# Interface replacements in an antibody Fv against a tetratricopeptide repeat protein

Target, a tetratricopeptide repeat protein from a Saprospiraceae bacterium: MDRVALLTSYLEETPDDPFLHFALAQEYANQQKTEEAIKKYEYLLREHPDYVGTYYHAGQAYEQLDNAERAMEIYNLGINVALRLQDKHSASELEGVKMLLEEKL

Starting antibody Fv: VH: QVQLQQSGAELVRPGTSVKVSCKASGYSFKYDLMQWIKQRPGQGLEWIGVIVPDLEETDYNANFKGKATLTADKSSSIVYMQLSSLTSDDSAVYFCARIILLTMDGLDYWGQGTTLTVSS VL: DVVMTQTPLSLPVSLGDQASISCSSSQSLDASDGSSYLHWYLQKPGQSPKLLIYKASNRASGVPDRFSGSGSGTYFTLKISRVEAEDLGVYFCSQSLGTRTTFGGGTKLEIK

Predicted complex (target, then binder):
């Protein structure tokens, strides 16, 4: 049985649930369907900008597609959100990957 | 209090069928991946299959296709495993155990086990 | 299906010893979320297995800090810093990379 199909069935009942969309995005990424994962991450960035988990993973997905400009933008947005929500762990994690990306440029 | 309560021990004859139950309580099992696992005496753990009770979607180990059938009654929070055409090889302890679809954090709750003895 | 291999099969110890158990997988258990989907369980005689460590290194609720997990990719280790009598039993690893679960063969931790 495919976890994407299962999660999609749950979304029929609660189509705006950010946790379901995030779990689905993560499963697409695990299946190496990076473009599908990005569509879900972009939905989350638009409709649930305070879902802090999105920023790290969306940025990583864009780095995988060699889109450093969008990855950097997403990391910066995520740092701002994490700091506003007083989530020091997420802010530190995002600052770390931002720094690694800067070193590659 | 999260609990998985299984039905009691079974002593049955070869060639018959048996149905084991697993009742979930203390939480919503909406997102459960309910696993069934076989353990023969002194041996390791063998995965039988999985049911998503809310959707009644199932998947099986190839070794148990045609042997095991998983069903659910989501209104009562019970899952069932039916074993058919029983032989002495089916004598074992059977566990239900859950993993949550949304996190996949391992089998965090297990039933107490149901001992099945198949004897002539 | 992902094949899980544990070593050793039996691990005799004295109380107070450090113990180390290994688990390997036929494919990487790492996921894009930065986690490794490898879990450890302890089964005491006559009991159901209980989750000890999830996602390689996270202790489950109520598990003492003498238990630690580590590893990534295809190789993982469970360590017990000072074995106590309550730690004796059979340890299993498992994977949850997809919906199909597979288990290692088990390691029996027992007194010398």
């Amino acid at each position: 049985m495919d976890r994407v199909a299962l999660l999609t069935s749950y979304l029929e009942e609660t189509p705006d649930d950010p946790f379901l969309h995030f779990a689905l995005a993560q499963e697409y990424a695990n299946q190496q369907k990076t473009e599908e994962a990005i569509k879900k991450y972009e939905y989350l960035l638009r409709e649930h900008p305070d879902y802090v988990g999105t920023y790290y993973h969306a940025g990583q997905a864009y780095e995988q597609l060699d889109n450093a400009e969008r990855a950097m933008e997403i990391y910066n947005l995520g740092i701002n959100v994490a700091l506003r929500l007083q989530d020091k762990h997420s802010a530190s994690e995002l600052e770390g990957v931002k720094m690694l990306l800067e070193e590659k440029l | 209090q999260v609990q998985l309560q299984q039905s009691g021990a079974e002593l049955v004859r070869p060639g018959t069928s048996v149905k084991v139950s697993c009742k979930a309580s203390g939480y919503s099992f909406k997102y459960d991946l309910m696993q069934w696992i076989k353990q023969r005496p002194g041996q390791g753990l063998e995965w039988i299959g999985v049911i998503v009770p809310d959707l009644e979607e199932t998947d099986y180990n190839a070794n148990f296709k045609g042997k095991a059938t998983l069903t659910a009654d989501k209104s009562s929070s019970i899952v069932y495993m039916q074993l058919s055409s029983l032989t002495s090889d089916d004598s074992a302890v059977y566990f239900c155990a859950r993993i949550i679809l949304l996190t996949m954090d391992g089998l965090d709750y297990w039933g107490q086990g149901t001992t099945l003895t198949v004897s002539s | 299906d992902v094949v899980m291999t544990q070593t050793p099969l039996s691990l005799p110890v004295s109380l107070g010893d450090q113990a180390s158990i290994s688990c390997s997988s036929s494919q990487s258990l790492d996921a894009s979320d930065g986690s490794s989907y490898l879990h450890w369980y302890l089964q005491k005689p006559g009991q159901s297995p209980k989750l000890l460590i999830y996602k390689a290194s996270n202790r489950a609720s109520g598990v003492p800090d003498r238990f630690s997990g580590s590893g990534s990719g295809t190789y993982f280790t469970l360590k017990i810093s000072r074995v106590e009598a309550e730690d004796l039993g059979v340890y299993f690893c498992s994977q949850s990379l997809g919906t199909r679960t597979t288990f290692g063969g088990g390691t029996k931790l027992e007194i010398k």

The site was largely helical. The heavy chain (HC) covered target M1, R3, L6, L7, S9, Y10, E13 and F19, while the light chain (LC) met M1, A29 and N30. Binder residues are prefixed HC or LC, and unprefixed residues belong to the target. Numbering is sequential along each chain.

Every structure and outcome was computed, with nothing measured in a laboratory. Each design was built from, and compared with, the current lead, initially the starting Fv.

## 1. HC V52L and HC T103S

HC V52 in CDR-H2 lay against M1 and L6, and HC T103 in CDR-H3 grazed R3 and F19. The design ranked lower. It could not be placed reliably on the target; leucine may have crowded the site, but neither replacement was tested alone.

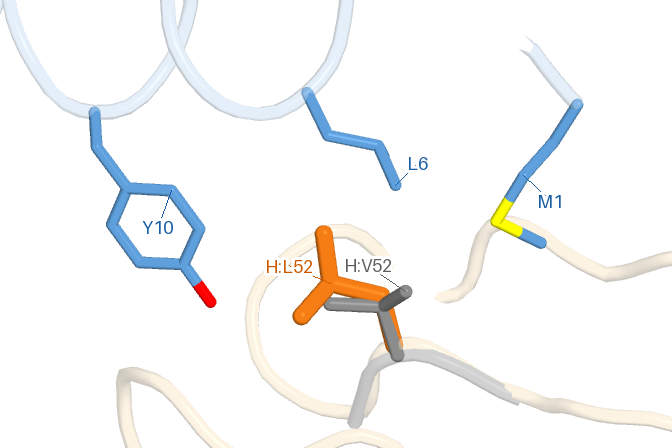
HC V52L near M1, L6 and Y10, overlaid on the earlier pose, with the old side chain gray, the new one orange and target residues blue. The close-ups each come from a single predicted structure, whose polar contacts are dashed; a bond that most other predictions lack is treated as absent in the text.

## 2. HC L101F and LC D33A

HC L101 in CDR-H3 nestled among R3, L6, L7 and Y10, with a backbone hydrogen bond to R3. LC D33 in CDR-L1 brushed Q26, N30 and H57. The pair was predicted to be damaging. The binding mode became uncertain, possibly because a rigid ring fitted poorly in leucine's space.

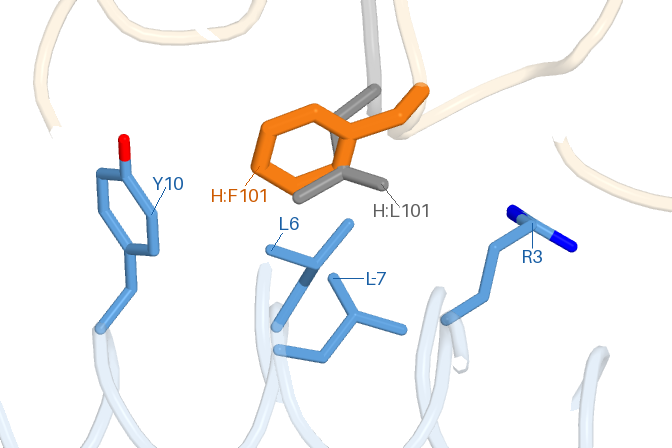
HC L101F with R3, L6, L7 and Y10.

## 3. HC D54P and HC M104D

HC D54 in CDR-H2 touched Y10 near the like-charged E13, and HC M104 in CDR-H3 rested on R3. This design was predicted to bind worse. No dependable pose emerged. Loop strain from proline or lost methionine packing may have outweighed any electrostatic benefit.

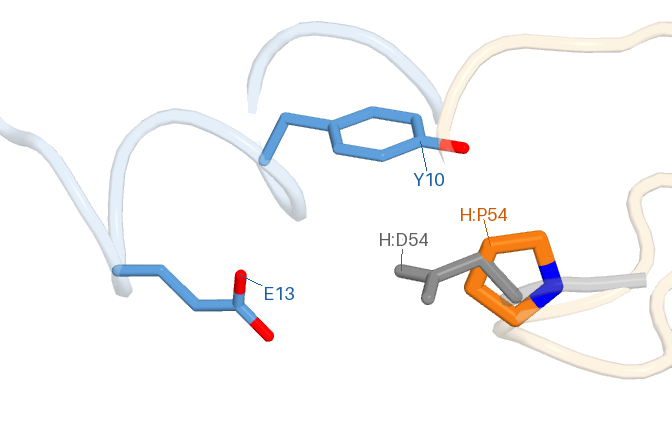
HC D54P near Y10 and E13, overlaid on the earlier pose.

## 4. HC L102Q and LC T99I

HC L102 in CDR-H3 contacted F19 and made a backbone hydrogen bond to R3. LC T99 in CDR-L3 touched M1 and hydrogen-bonded to its backbone. Binding was predicted to be weaker. The pose was unresolved, though polar glutamine plausibly suited the surface around F19 less well than leucine.

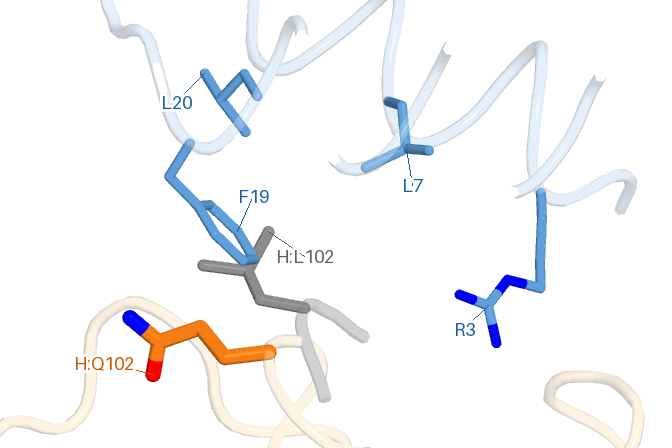
HC L102Q with R3, L7, F19 and L20.

## 5. LC A31G and LC D33E

In CDR-L1, LC A31 sat against N30, while LC D33 only skimmed Q26, N30 and H57. The design ranked higher and became the current lead. LC E33 packed against H57, LC G31 scarcely met N30, and LC Y37 gained packing and a hydrogen bond with N30. Glutamate's extra reach and the room left by glycine may both have helped the loop settle.

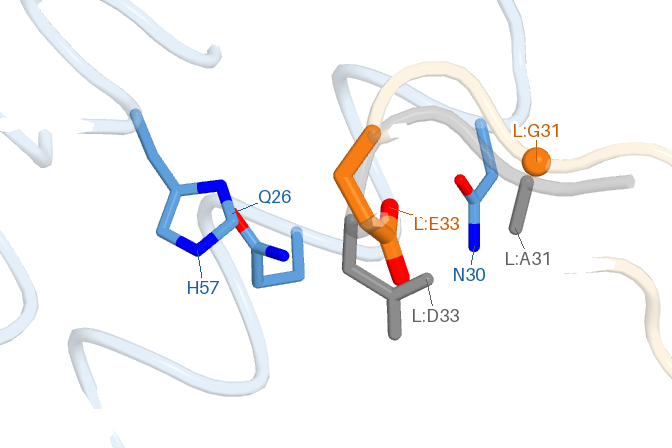
LC D33E and LC A31G with Q26, N30 and H57.

## 6. HC L102P

HC L102 supplied F19 packing and a backbone hydrogen bond to R3. Proline alone was predicted to be severely damaging. The complex had no reliable pose. Proline restricts the backbone and lacks an amide hydrogen, so it probably disturbed the loop geometry that engaged R3.

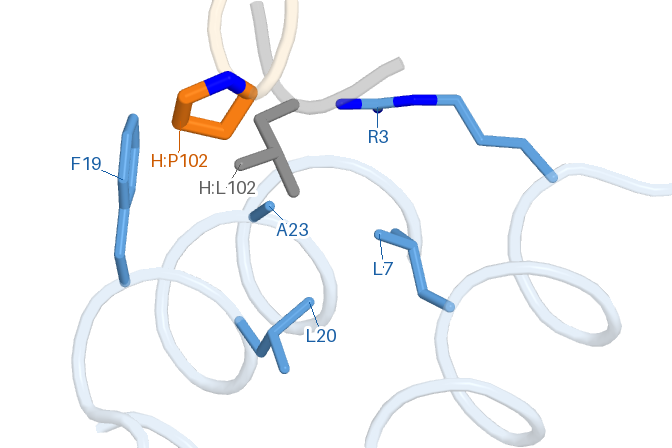
HC L102P near R3, L7, F19, L20 and A23, overlaid on the earlier pose.

## 7. HC L101R and LC S32I

HC L101 occupied the patch formed by R3, L6, L7 and Y10. LC S32 in CDR-L1 touched A29 and had a backbone hydrogen bond to N30. The combination ranked far lower. Its contacts could not be established, but arginine would bring positive charge into a largely nonpolar patch beside R3, a likely liability.

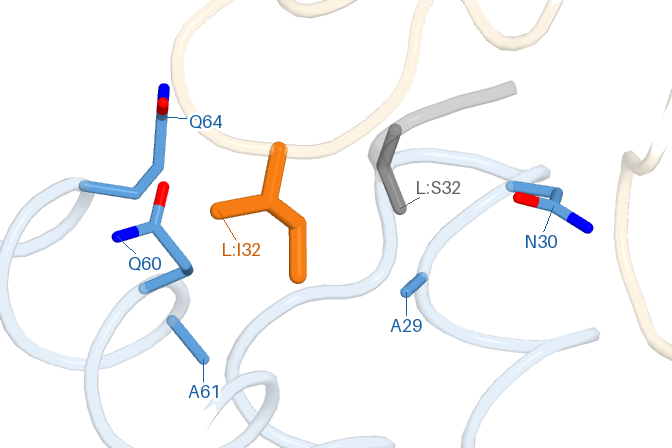
LC S32I with A29, N30, Q60, A61 and Q64.

## 8. HC L55I and LC S32D

HC L55 in CDR-H2 spanned L6, S9 and Y10, and LC S32 met A29 and N30. The design was predicted to bind more weakly. LC D32 kept serine's contacts, whereas HC I55 only grazed L6 and HC E57 lost contact with M1. Isoleucine's earlier branching may have spoiled the fit to the helix, although a cost from the new charge could not be excluded.

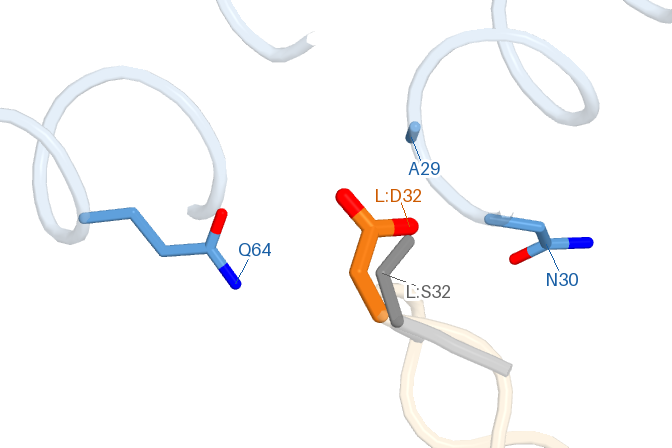
LC S32D with A29, N30 and Q64.

## 9. HC T58V and HC L101Q

HC T58 in CDR-H2 hardly reached M1, while HC L101 engaged R3, L6, L7 and Y10. Predicted binding was far worse. No trustworthy pose remained, and placing a polar amide in leucine's niche seemed the likelier cause.

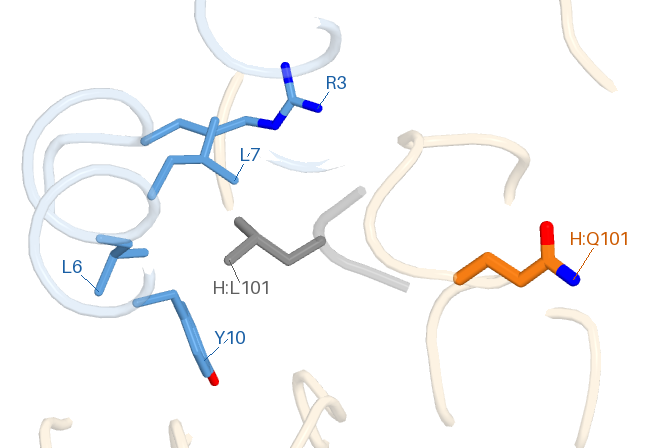
HC L101Q near R3, L6, L7 and Y10, overlaid on the earlier pose.

## 10. HC L101T

Here HC L101, with the same four partners, was replaced alone. The design ranked far lower. Its placement on the target was uncertain. Together with the phenylalanine, arginine and glutamine designs, this suggested a need for both the shape and the hydrophobicity of leucine.

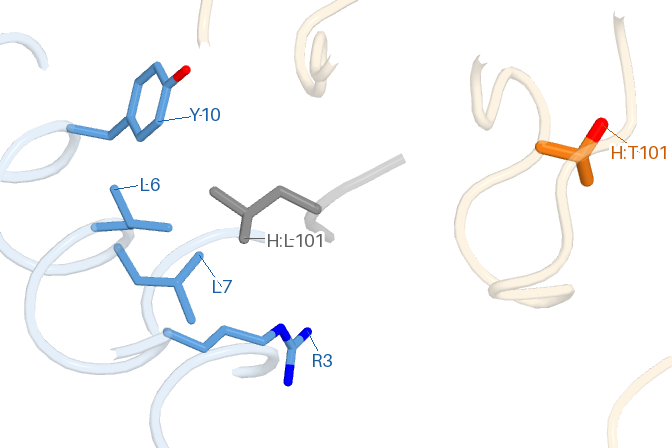
HC L101T near R3, L6, L7 and Y10, overlaid on the earlier pose.

## 11. LC E33K

LC E33 lay against H57 in the current lead. Reversing its charge was predicted to be damaging. The Fv adopted a different pose, with LC K33 forming a salt bridge to E12 and touching E13. The new charge pair apparently did not make up for leaving the original arrangement.

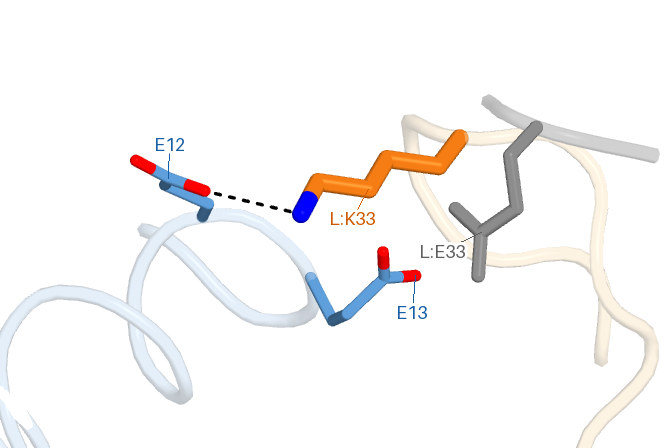
LC E33K near E12 and E13, with the previous binder overlaid on the new pose.

## 12. LC S32A and LC T99V

LC S32 contacted A29 and N30, and LC T99 hydrogen-bonded to the M1 backbone. Replacing both was predicted to be advantageous, and this design became the current lead. LC A32 retained the A29 packing and the backbone hydrogen bond to N30. LC V99 traded its hydrogen bond for packing against M1, which HC D59 now also packed against. Neither hydroxyl appeared essential, and nonpolar groups may have better matched M1 and A29.

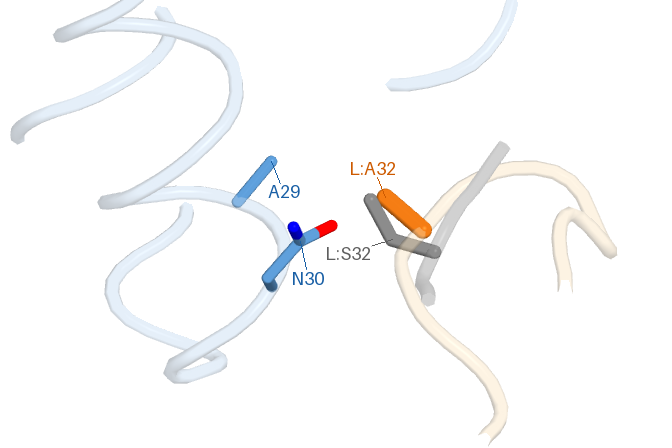
LC S32A with A29 and N30.

## 13. HC L55M and HC D59M

In CDR-H2, HC L55 covered L6, S9 and Y10, and HC D59 adjoined M1. The double methionine design ranked far lower. The pose changed, bringing HC M55 to F22 and Y51 and HC M59 to F19 and L20. These flexible, nonpolar side chains may have favored another patch at the expense of the overall fit.

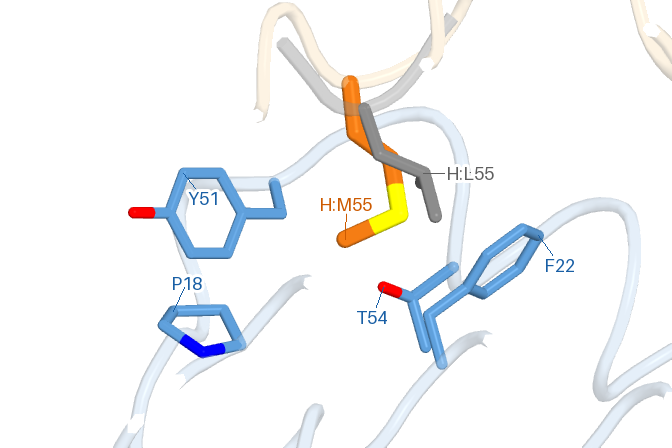
HC L55M near P18, F22, Y51 and T54, with the previous binder overlaid on the new pose.

## 14. LC A32V and LC V99G

LC A32 met A29 and N30, while LC V99 rested on M1. The design was predicted to bind much more weakly. LC V32 added contact with Q26, but LC G99 made no lasting contact, and LC E33 lost its packing and hydrogen bond with H57. New M1 contacts from HC V50 and HC D59 did not compensate. Glycine probably left a gap, and valine may have displaced CDR-L1.

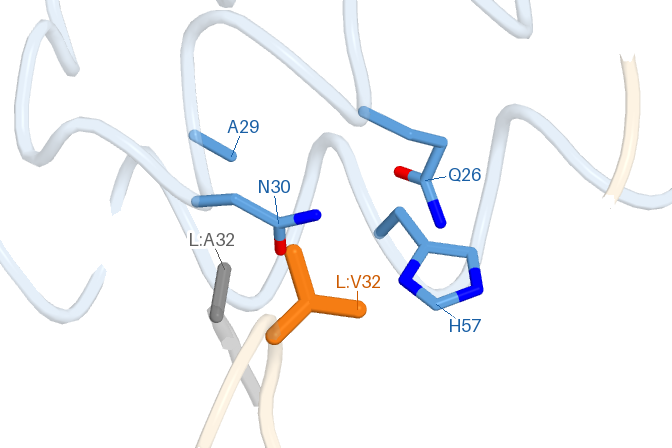
LC A32V with Q26, A29, N30 and H57.

## 15. HC I99E and LC E33D

HC I99 in CDR-H3 had no persistent target contact. LC E33 hydrogen-bonded to H57 and packed against H57 and Q60. The pair ranked lower. LC D33 merely brushed Q26 and H57, LC Y37 lost its N30 packing, and hydrogen bonding to Y10 shifted from HC K30 to HC Y31 and HC D54. Aspartate was probably too short, although HC E99, still off the target, might also have unsettled its loop.

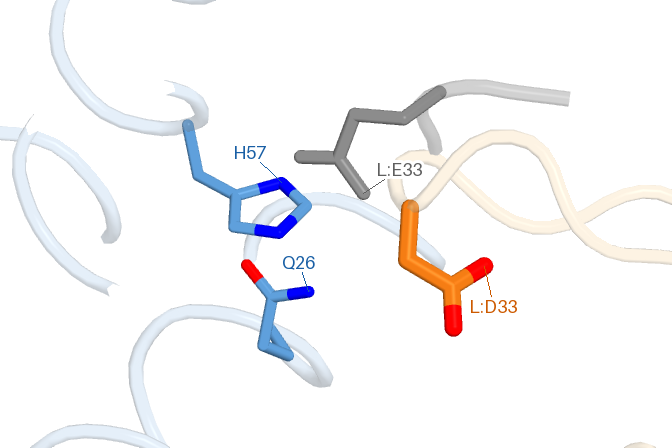
LC E33D near Q26 and H57, with the previous binder overlaid on the new pose.

## 16. HC E57K

HC E57 in CDR-H2 leaned on L6. With lysine there, the design was predicted to bind more tightly and became the current lead. HC K57 only glanced off M1, L6 and S9, so direct contacts did not explain the gain. Less repulsion between an acidic loop and an acidic target was one possibility.

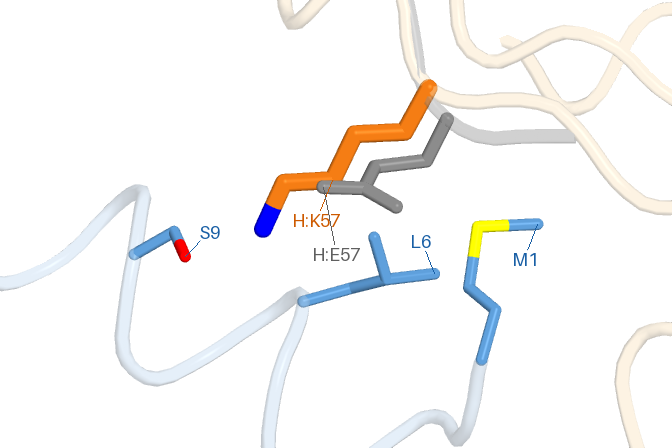
HC E57K with M1, L6 and S9.

## 17. HC L102A and LC S35Y

HC L102 held its backbone hydrogen bond to R3, and LC S35 in CDR-L1 lightly touched N30. This design ranked far lower. HC A102 kept the bond and contacted F19, while LC Y35 packed against H57. These contacts did not account for the drop; lost leucine bulk or crowding by tyrosine could have contributed.

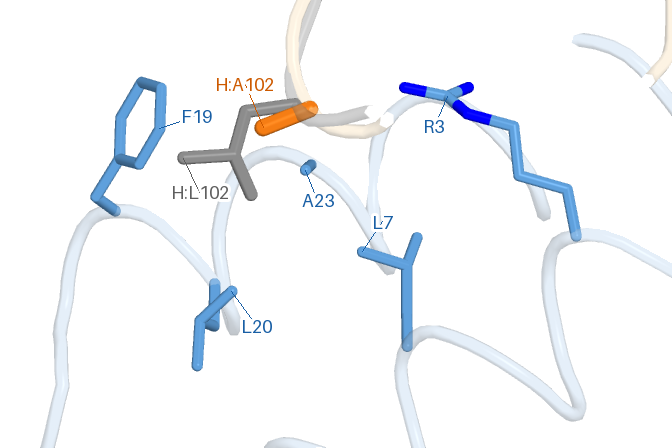
HC L102A with R3, L7, F19, L20 and A23.

## The final design and what the target favors

Design 16 was the best overall, carrying HC E57K, LC A31G, LC S32A, LC D33E and LC T99V. It ranked far higher than the starting Fv, and its interface was predicted with confidence.

Final sequence: VH: QVQLQQSGAELVRPGTSVKVSCKASGYSFKYDLMQWIKQRPGQGLEWIGVIVPDLEKTDYNANFKGKATLTADKSSSIVYMQLSSLTSDDSAVYFCARIILLTMDGLDYWGQGTTLTVSS VL: DVVMTQTPLSLPVSLGDQASISCSSSQSLDGAEGSSYLHWYLQKPGQSPKLLIYKASNRASGVPDRFSGSGSGTYFTLKISRVEAEDLGVYFCSQSLGVRTTFGGGTKLEIK

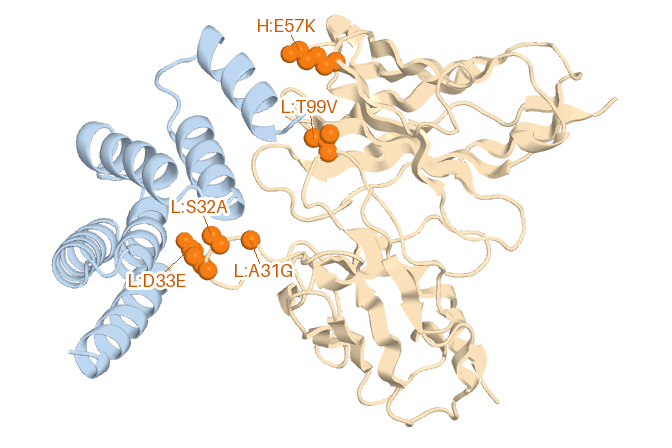
The final complex, with the target pale blue, the binder pale orange and side chains that differ from the start as orange spheres.

The predictions favored keeping the CDR-H3 core: leucine at HC 101 against R3, L6, L7 and Y10, leucine at HC 102, and their backbone hydrogen bonds to R3. Around it, HC M104 covered R3, HC V52 met M1 and L6, and HC K30, HC Y31, HC D54 and HC L55 surrounded Y10, with HC K30 also forming a salt bridge to E13.

Predicted gains came at the edges. They favored lysine over glutamate at HC 57, small residues at LC 31 and LC 32 beside A29 and N30, a glutamate at LC 33 long enough to reach H57 and Q60, and valine at LC 99 against M1. The light-chain gains came in pairs, so individual shares remained uncertain.

The clearest replacements to avoid, each predicted to be damaging alone, were threonine at HC 101, proline at HC 102 and lysine at LC 33. Paired designs also argued against other replacements of the two core leucines, reshaping HC L55, and removing the side chain at LC 99.